# Sequence determinants of a minibinder interface with a fimbrial-type adhesion domain

The starting design is a 70-residue minibinder that lays its first strand between two segments of its target, a fimbrial-type adhesion domain-containing protein from Rhodanobacteraceae.

Target sequence: MTIPAGQLAQWNVDMTSGTNPVEIFKISNIKFVIPTCTAAVDPTVVTLSAVSATVFTGAGKTAGQQPFQVQLNCISGANLSITLSTTSGFGAKTLGVISNTTGTGYATRVGIQILKQDGITPVTFDTAISEGATQNGTMNLPFFAQYYQTSNGTVAVGQVSATATYTLTYN

Starting design: SSLTEDYYLPIIAWISEDGKAKPKQRVYKDKDGDTYNSVDVFDKNGKLLLEIIFKKIDNQYKKVFEEQYN

Predicted starting complex, target first:
């Protein structure tokens, strides 16, 4: 938000009767900088290496862990939180598991699990994660993704396609 | 107040019989300057199994094409 230039205050020197300002305090191009973040780099598509269906020997089995980052460009002055969710449906909301698409050509009984930066702790969807104070410039928020077997039974080969989402909040 | 914008992270992956399918991701521009990200998955012999194309719209990749070949 930008406020137009204008005179804010005036101070006069006692050189004549009336007003002869020696110092003029102007508001010029005041910009309210709201400390926020935006996606700082090109958007990304996460791809996982293929794995064999045979590694999935029961519900809860995981494979193919791979890092990714949420890259942001921020302005200092706020505390950032990130909340992950999905448009693909929850396979296990508190375990960060996104359901696969259903249909011909899609793998069955498997989804995508999102993990926090330790590569071990699952993300809980729709729960804000505190990321600390914003910094001017690039902030990288590391995560992991992996295959997760969502039910017992034979995993069928095919595509796994899911969409994670995230939202940013500030306080 | 908070600004609530949903940012999208498409995740494309493949389960194969032998784990040897090969995903390949390529970013390119068309003649009009629009940016695309294509994900192709090939079997171990180089046969195309899947092609998904995303177009960059409002600084996010949105799926605009998908074809499965098996």
């Amino acid at each position: 938000m930008t406020i137009p230039a204008g005179q804010l205050a005036q101070w006069n020197v006692d050189m004549t009767s009336g007003t002869n300002p020696v110092e003029i305090f102007k508001i010029s191009n005041i910009k309210f900088v709201i400390p926020t973040c935006t996606a700082a780099v090109d958007p990304t598509v996460v791809t996982l290496s293929a794995v064999s269906a045979t590694v999935f020997t029961g519900a809860g089995k995981t494979a193919g862990q791979q890092p990714f980052q949420v890259q942001l460009n921020c302005i200092s002055g706020a505390n950032l939180s990130i909340t992950l969710s999905t448009t693909s449906g929850f396979g296990a909301k508190t375990l960060g598991v996104i359901s696969n698409t259903t249909g011909t050509g899609y793998a069955t009984r498997v989804g995508i699990q999102i993990l926090k930066q330790d590569g071990i702790t699952p993300v809980t969807f729709d729960t804000a994660i505190s990321e600390g104070a914003t910094q001017n410039g690039t902030m990288n928020l590391p995560f992991f993704a992996q295959y997760y077997q969502t039910s017992n039974g034979t995993v069928a080969v095919g595509q796994v396609s899911a969409t994670a989402t995230y939202t940013l909040t500030y306080n | 107040s908070s600004l609530t914008e949903d940012y999208y992270l498409p995740i494309i992956a493949w389960i194969s019989e032998d784990g040897k399918a090969k995903p390949k991701q390529r970013v390119y521009k068309d003649k009009d300057g629009d940016t695309y990200n294509s994900v192709d998955v090939f079997d171990k012999n180089g046969k195309l199994l899947l092609e998904i194309i995303f177009k960059k719209i409002d600084n996010q990749y949105k799926k605009v094409f998908e074809e499965q070949y098996n």

Strand 1 forms backbone hydrogen bonds with the target's G158–Y166 strand on one side and its loop around V46 and L48 on the other. The remaining binder strands meet the flanking surfaces. All structures and binding effects described here are computational predictions, not measurements. Each step introduces mutations into the template, the best design so far. Mutations always refer to the binder, and target residues are identified as such.

## Strand 1 and the adjoining loops

The first step combines D6N+I15H. D6 only grazes target Y166 and T167, whereas I15 nestles among target A53, F56, A107, Y147, V157 and V160. Predicted binding is much weaker. N6 gains a hydrogen bond to target T167 and H15 one to the target V51 backbone, but H15 loses target A107, Y147 and V160. A polar imidazole probably suits this hydrophobic pocket poorly, although the mutations are not tested separately.

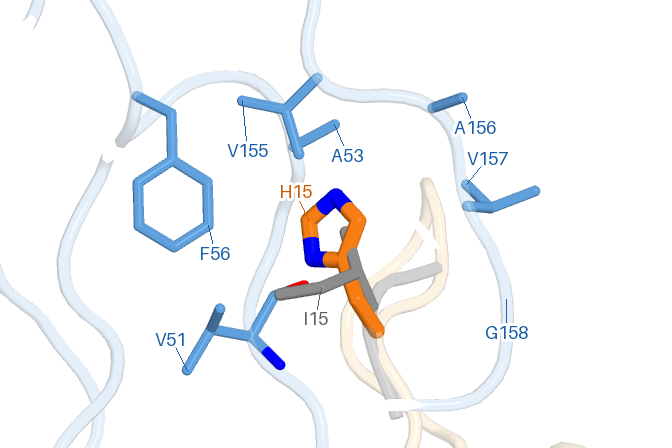
I15H near target A53, F56 and V157, with the old side chain gray, the new one orange and target residues blue. Dashes in these pictures mark polar contacts in a single prediction; the text follows the consensus of the predictions, so the two can differ.

In Y7I+Q25P+Q68F, the original Y7 lies against target A39, Y166 and L168, Q25 hydrogen-bonds to target V45 and T47, and Q68 rests on target G105. Predicted affinity falls. I7 retains only target Y166, P25 gives up the hydrogen bonds, and F68 adds target Y106. These contacts do not reveal which mutation is responsible.

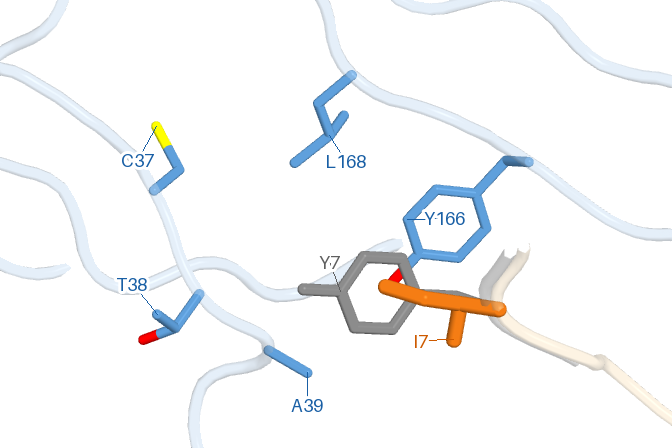
Y7I beside target A39, Y166 and L168.

L9E+P10V replaces a leucine touching target T44, F68 and A164 and a proline touching target V45. The variant is predicted to bind much more weakly. Both new residues hydrogen-bond to target T44, but the leucine's packing disappears. Placing a carboxylate in largely nonpolar surroundings plausibly costs more than these bonds return.

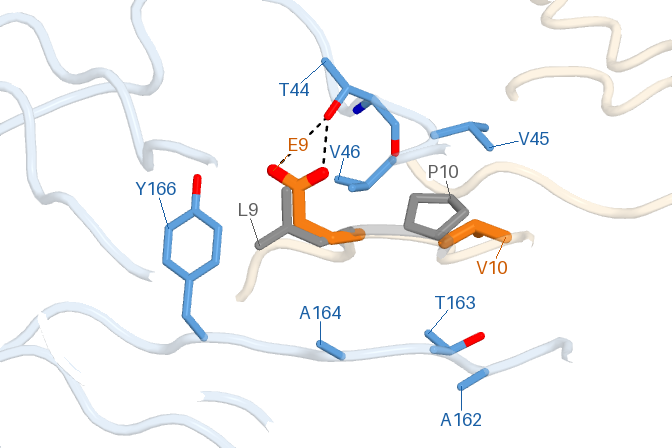
L9E+P10V with target T44, V45, V46 and A164.

Y8V+P10L+I11L alters consecutive residues: Y8 meets target T163 and T165, P10 target V45, and I11 target V46 and I112. The combination is computed to be strongly unfavorable. V8 now contacts target D42, P43 and T44, L10 loses target V45, and L11 adds target A162. The changed partners suggest that even hydrophobic replacements can shift how the strand sits.

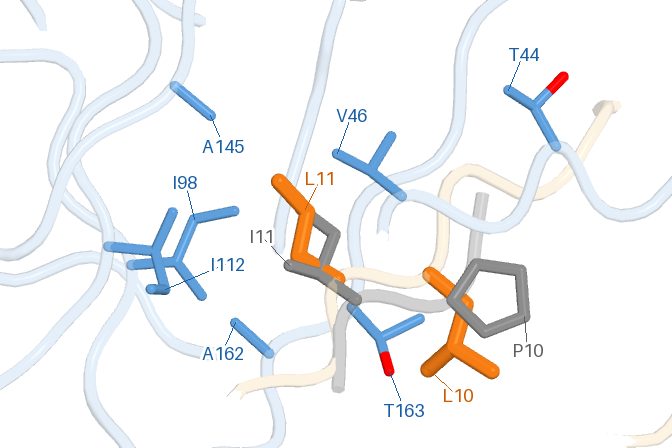
I11L and P10L among target T44, V46, I112 and A162.

Next comes D6T+Y7I+I52V. D6 skims target Y166 and T167, Y7 contacts target A39, Y166 and L168, and I52 hardly reaches target Q159. This set is predicted to strengthen binding and becomes the template. T6 leans on target T165 and hydrogen-bonds to target T167, I7 keeps target A39 and Y166, and V52 remains peripheral. Threonine and isoleucine both favor extended backbones, which may help strand pairing, but no single mutation can be credited.

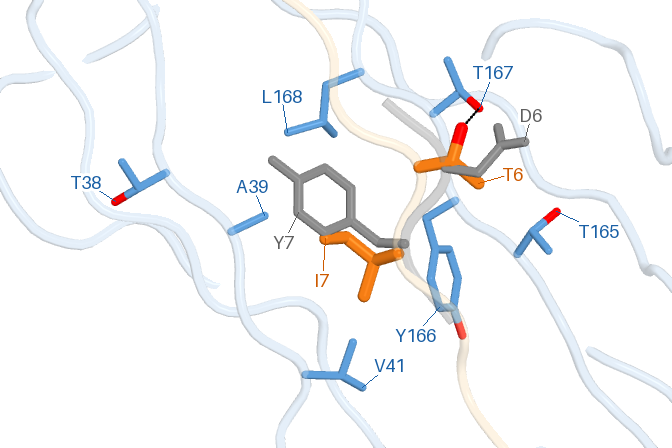
Y7I and D6T alongside target A39, T165, Y166 and T167.

T4I+S16E+G19Y changes the loops at either end of strand 1. T4 touches target T167, S16 pairs through its backbone with target V51 and A53, and G19 brushes target A50–S52. Predicted affinity falls sharply. Each new side chain adds packing, I4 on target T169 and the others around target A50, yet A13 loses target L48 and E17 loses target V157. Replacing a flexible glycine or adding charge may distort the loop after the strand.

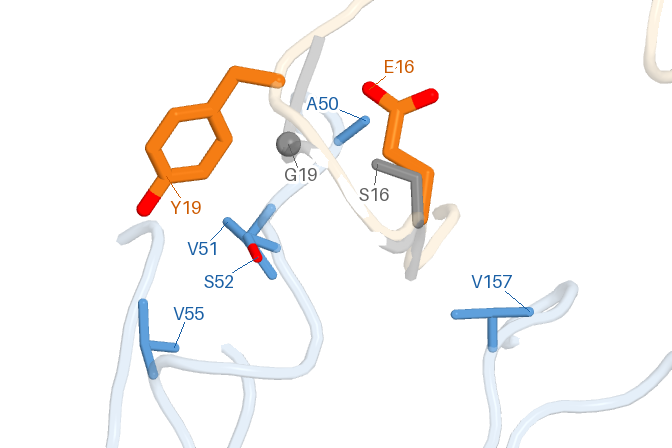
S16E and G19Y near target A50, V51 and S52.

## The flanking contacts

In Q25P+Y61F, Q25 initially contacts target V45 and hydrogen-bonds to its backbone, while Y61 sits against target T44. Predicted binding is essentially unchanged, and the template stays. P25 makes only glancing contact with target T47, and F61 keeps target T44. The glutamine's hydrogen bond and the tyrosine's hydroxyl thus appear dispensable here.

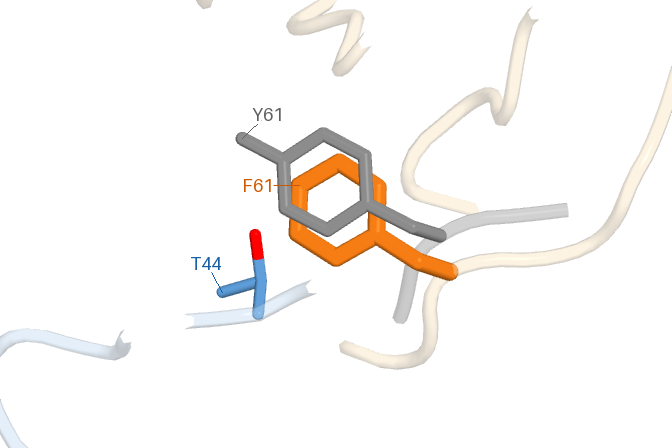
Y61F beside target T44.

Y8D+V52I+Q68H acts where Y8 covers target T87, T163 and T165, V52 grazes target Q159, and Q68 meets target G105. The mutations are predicted to weaken binding. D8 retains only target T163, I52 stays marginal, and H68 adds target Y106 and a hydrogen bond to target Q159. Aspartate's charge and low strand propensity are possible causes, though the other mutations may contribute.

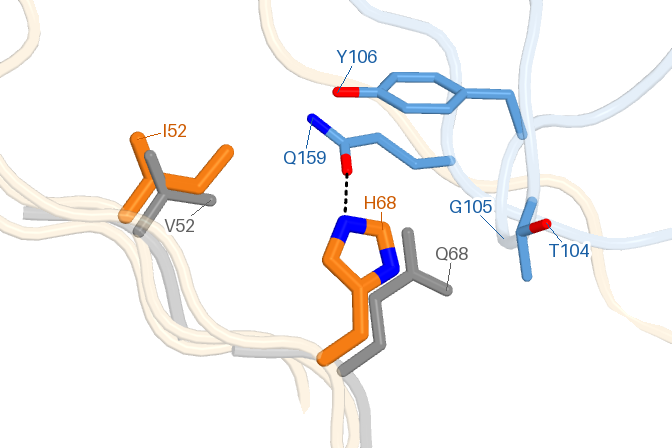
Q68H and V52I with target G105, Y106 and Q159.

E17D+L50N exchanges side chains that rest on target V157 and Q159, respectively. Predicted binding is weaker. The shorter D17 keeps a backbone hydrogen bond to target S52 but no longer reaches target V157, and N50 trades packing for a hydrogen bond to target Q159. That bond, competing with water, probably fails to repay the lost packing.

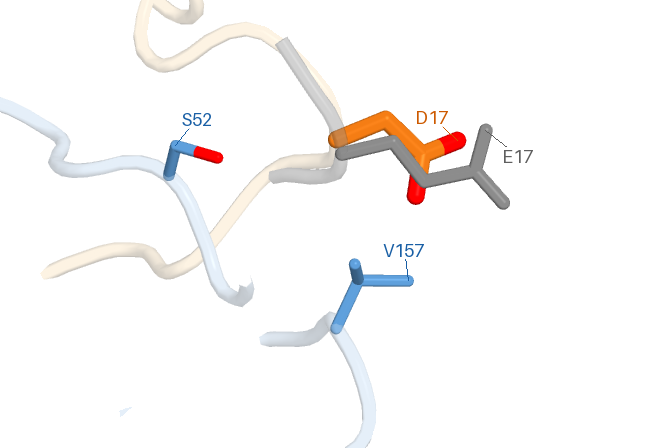
E17D near target S52 and V157.

## The central strand and its surroundings

P10Y+W14Y+Q25Y places tyrosines where P10 and Q25 touch target V45 and W14 lies over target G158 and Q159. Predicted affinity holds about level, so the template is retained. Y10 now meets target T163, Y14 preserves the tryptophan's contacts, and Y25 stays on target V45. In this combination, tyrosine seems an adequate substitute at position 14.

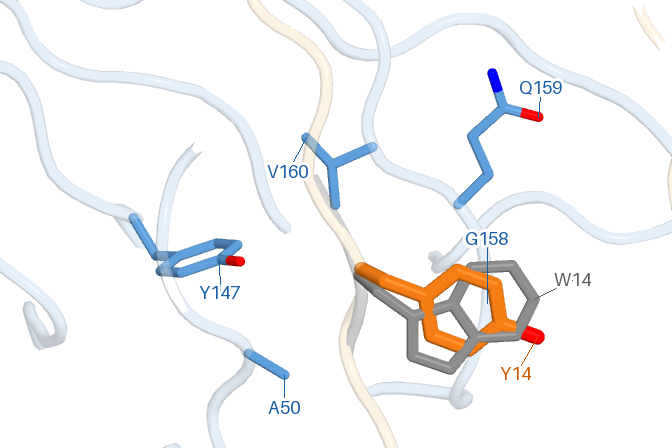
W14Y with target Y147, G158 and Q159.

The following step is L9F+I11Q+P23A. L9 fits against target T44, V46, F68 and A164, I11 against target V46 and I112, and P23 against target S49. The variant is predicted to bind far more weakly. No reliable binding arrangement emerges, so its contacts cannot be described. Crowding by phenylalanine and burial of a polar glutamine are both plausible explanations.

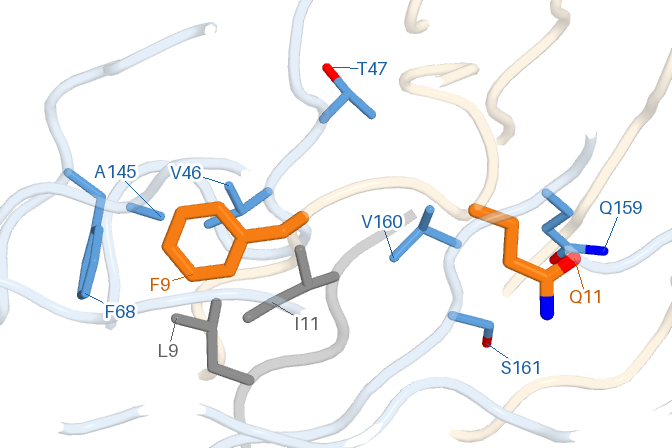
L9F and I11Q, overlaid on the template's pose, near target V46, F68 and A145.

L3K+D18R+Q68F involves L3, which contacts target I34 and T36, D18, at the fringe of target S52, and Q68, on target G105. Together they are computed to be highly unfavorable. K3 moves to target T167, R18 remains marginal, and F68 spreads onto target Y106 and Q159 as binder E66 loses its hydrogen bond to the latter. Losing that bond or the leucine's packing may be responsible.

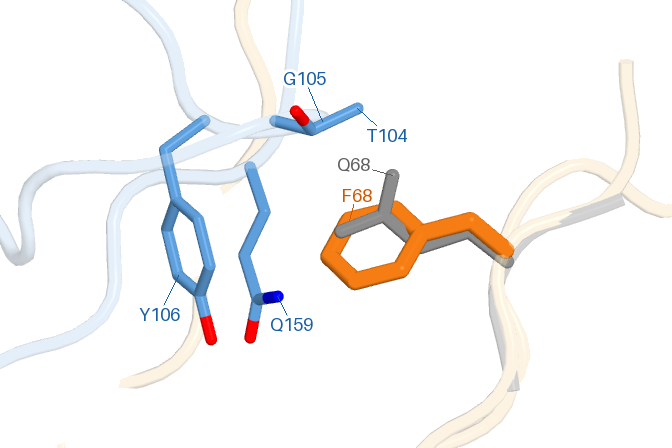
Q68F beside target G105, Y106 and Q159.

Before I11M+I12D+N37H, I11 touches target V46 and I112, I12 target S161, and N37 target V45. Predicted affinity falls steeply. M11 nevertheless extends to target F68, I114 and A164, D12 keeps its backbone pairing and hydrogen-bonds to target Q159, and H37 remains on target V45. The contacts do not readily explain the result; removing two β-branched residues may destabilize the strand.

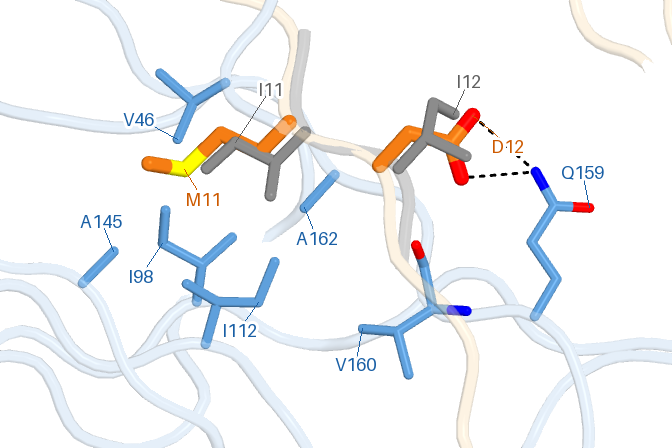
I11M and I12D among target V46, I112, Q159 and A162.

A13E+V39N replaces an alanine tucked against target L48 and Y147 and a valine resting on target T47. The pair is predicted to weaken binding greatly, and the binder cannot be placed with confidence. A likely reason is that the alanine's small nonpolar site accommodates neither the length nor the charge of glutamate, although V39N could also matter.

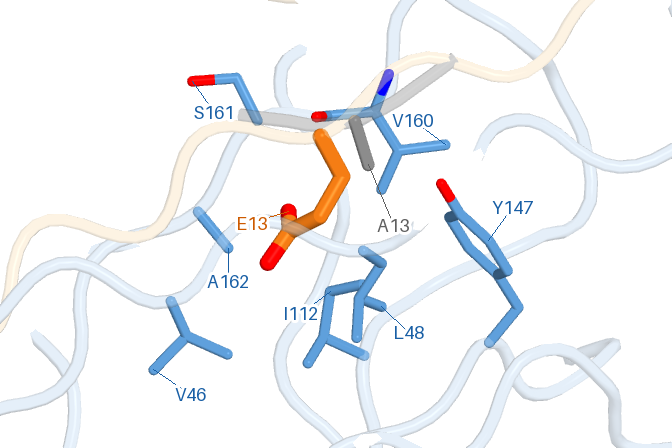
A13E with target L48, I112, Y147 and V160.

With I12F+W14H, the affected side chains lie on target S161 and on target G158 and Q159, respectively. Predicted binding is far weaker. The backbone hydrogen bonds persist, but F12 switches to target Q159, which H14 no longer covers. The cost may come from the smaller, more polar ring at position 14 or from again losing β-branching at position 12.

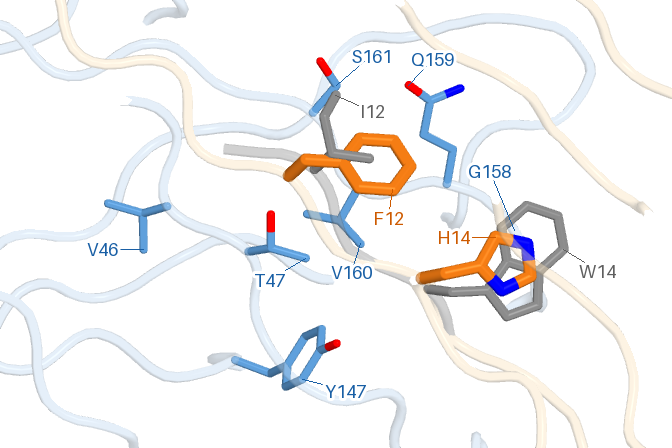
W14H and I12F near target G158, Q159 and S161.

Y8N+P23I changes the tyrosine spanning target T87, T163 and T165 and the proline against target S49. This variant is predicted to bind more tightly, and both mutations are kept. N8 touches only target T163, while I23 contacts target T47 as well as S49. Isoleucine may improve packing and suit strand 2 better than proline. N8 has the same reduced contact as D8 earlier, without the charge, but its own contribution is unresolved.

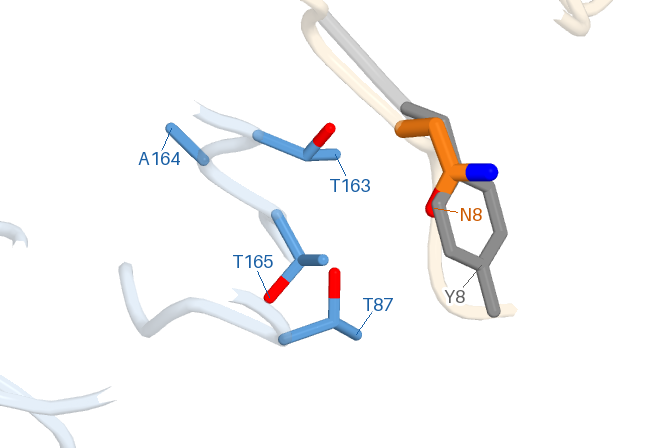
Y8N beside target T87, T163 and T165.

## The interface as a whole

The best design carries D6T+Y7I+Y8N+P23I+I52V and is predicted to bind much more tightly than the starting design, with a confidently modelled interface.

Final design: SSLTETINLPIIAWISEDGKAKIKQRVYKDKDGDTYNSVDVFDKNGKLLLEVIFKKIDNQYKKVFEEQYN

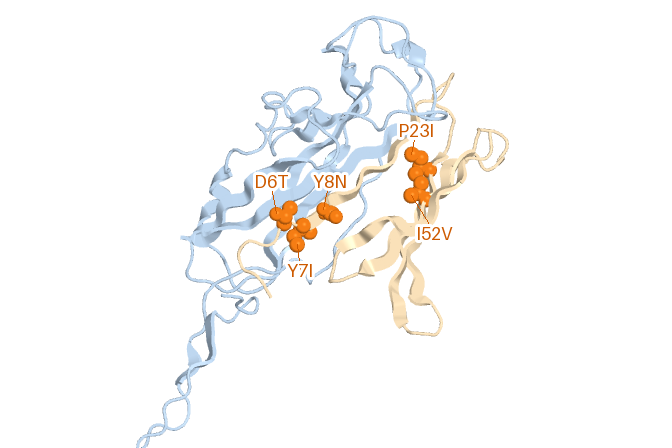
The final complex, with the target pale blue, the binder pale orange and side chains that differ from the start shown as orange spheres.

The predictions favor a binder strand paired along both edges, with hydrophobic side chains matched to each site. Because mutations come in groups, the individual preferences remain inferences. They point to leucine at position 9 against target F68, isoleucine at 11 against target V46 and I112, a small alanine at 13 against target L48 and Y147, and isoleucine at 15 in the pocket around target F56. Between these, position 12 appears to prefer a β-branched residue and position 14 a large aromatic ring.

Around this core, the favored combinations place threonine at 6 by target T167, isoleucine at 7 by target Y166, an uncharged residue at 8, and isoleucine at 23 over target T47 and S49. They also preserve the S16–G19 loop, L3, L50 and Q68. The predictions disfavor charged or polar side chains at positions 9, 11, 13 and 15, and extra contacts gained at the expense of the central strand's fit.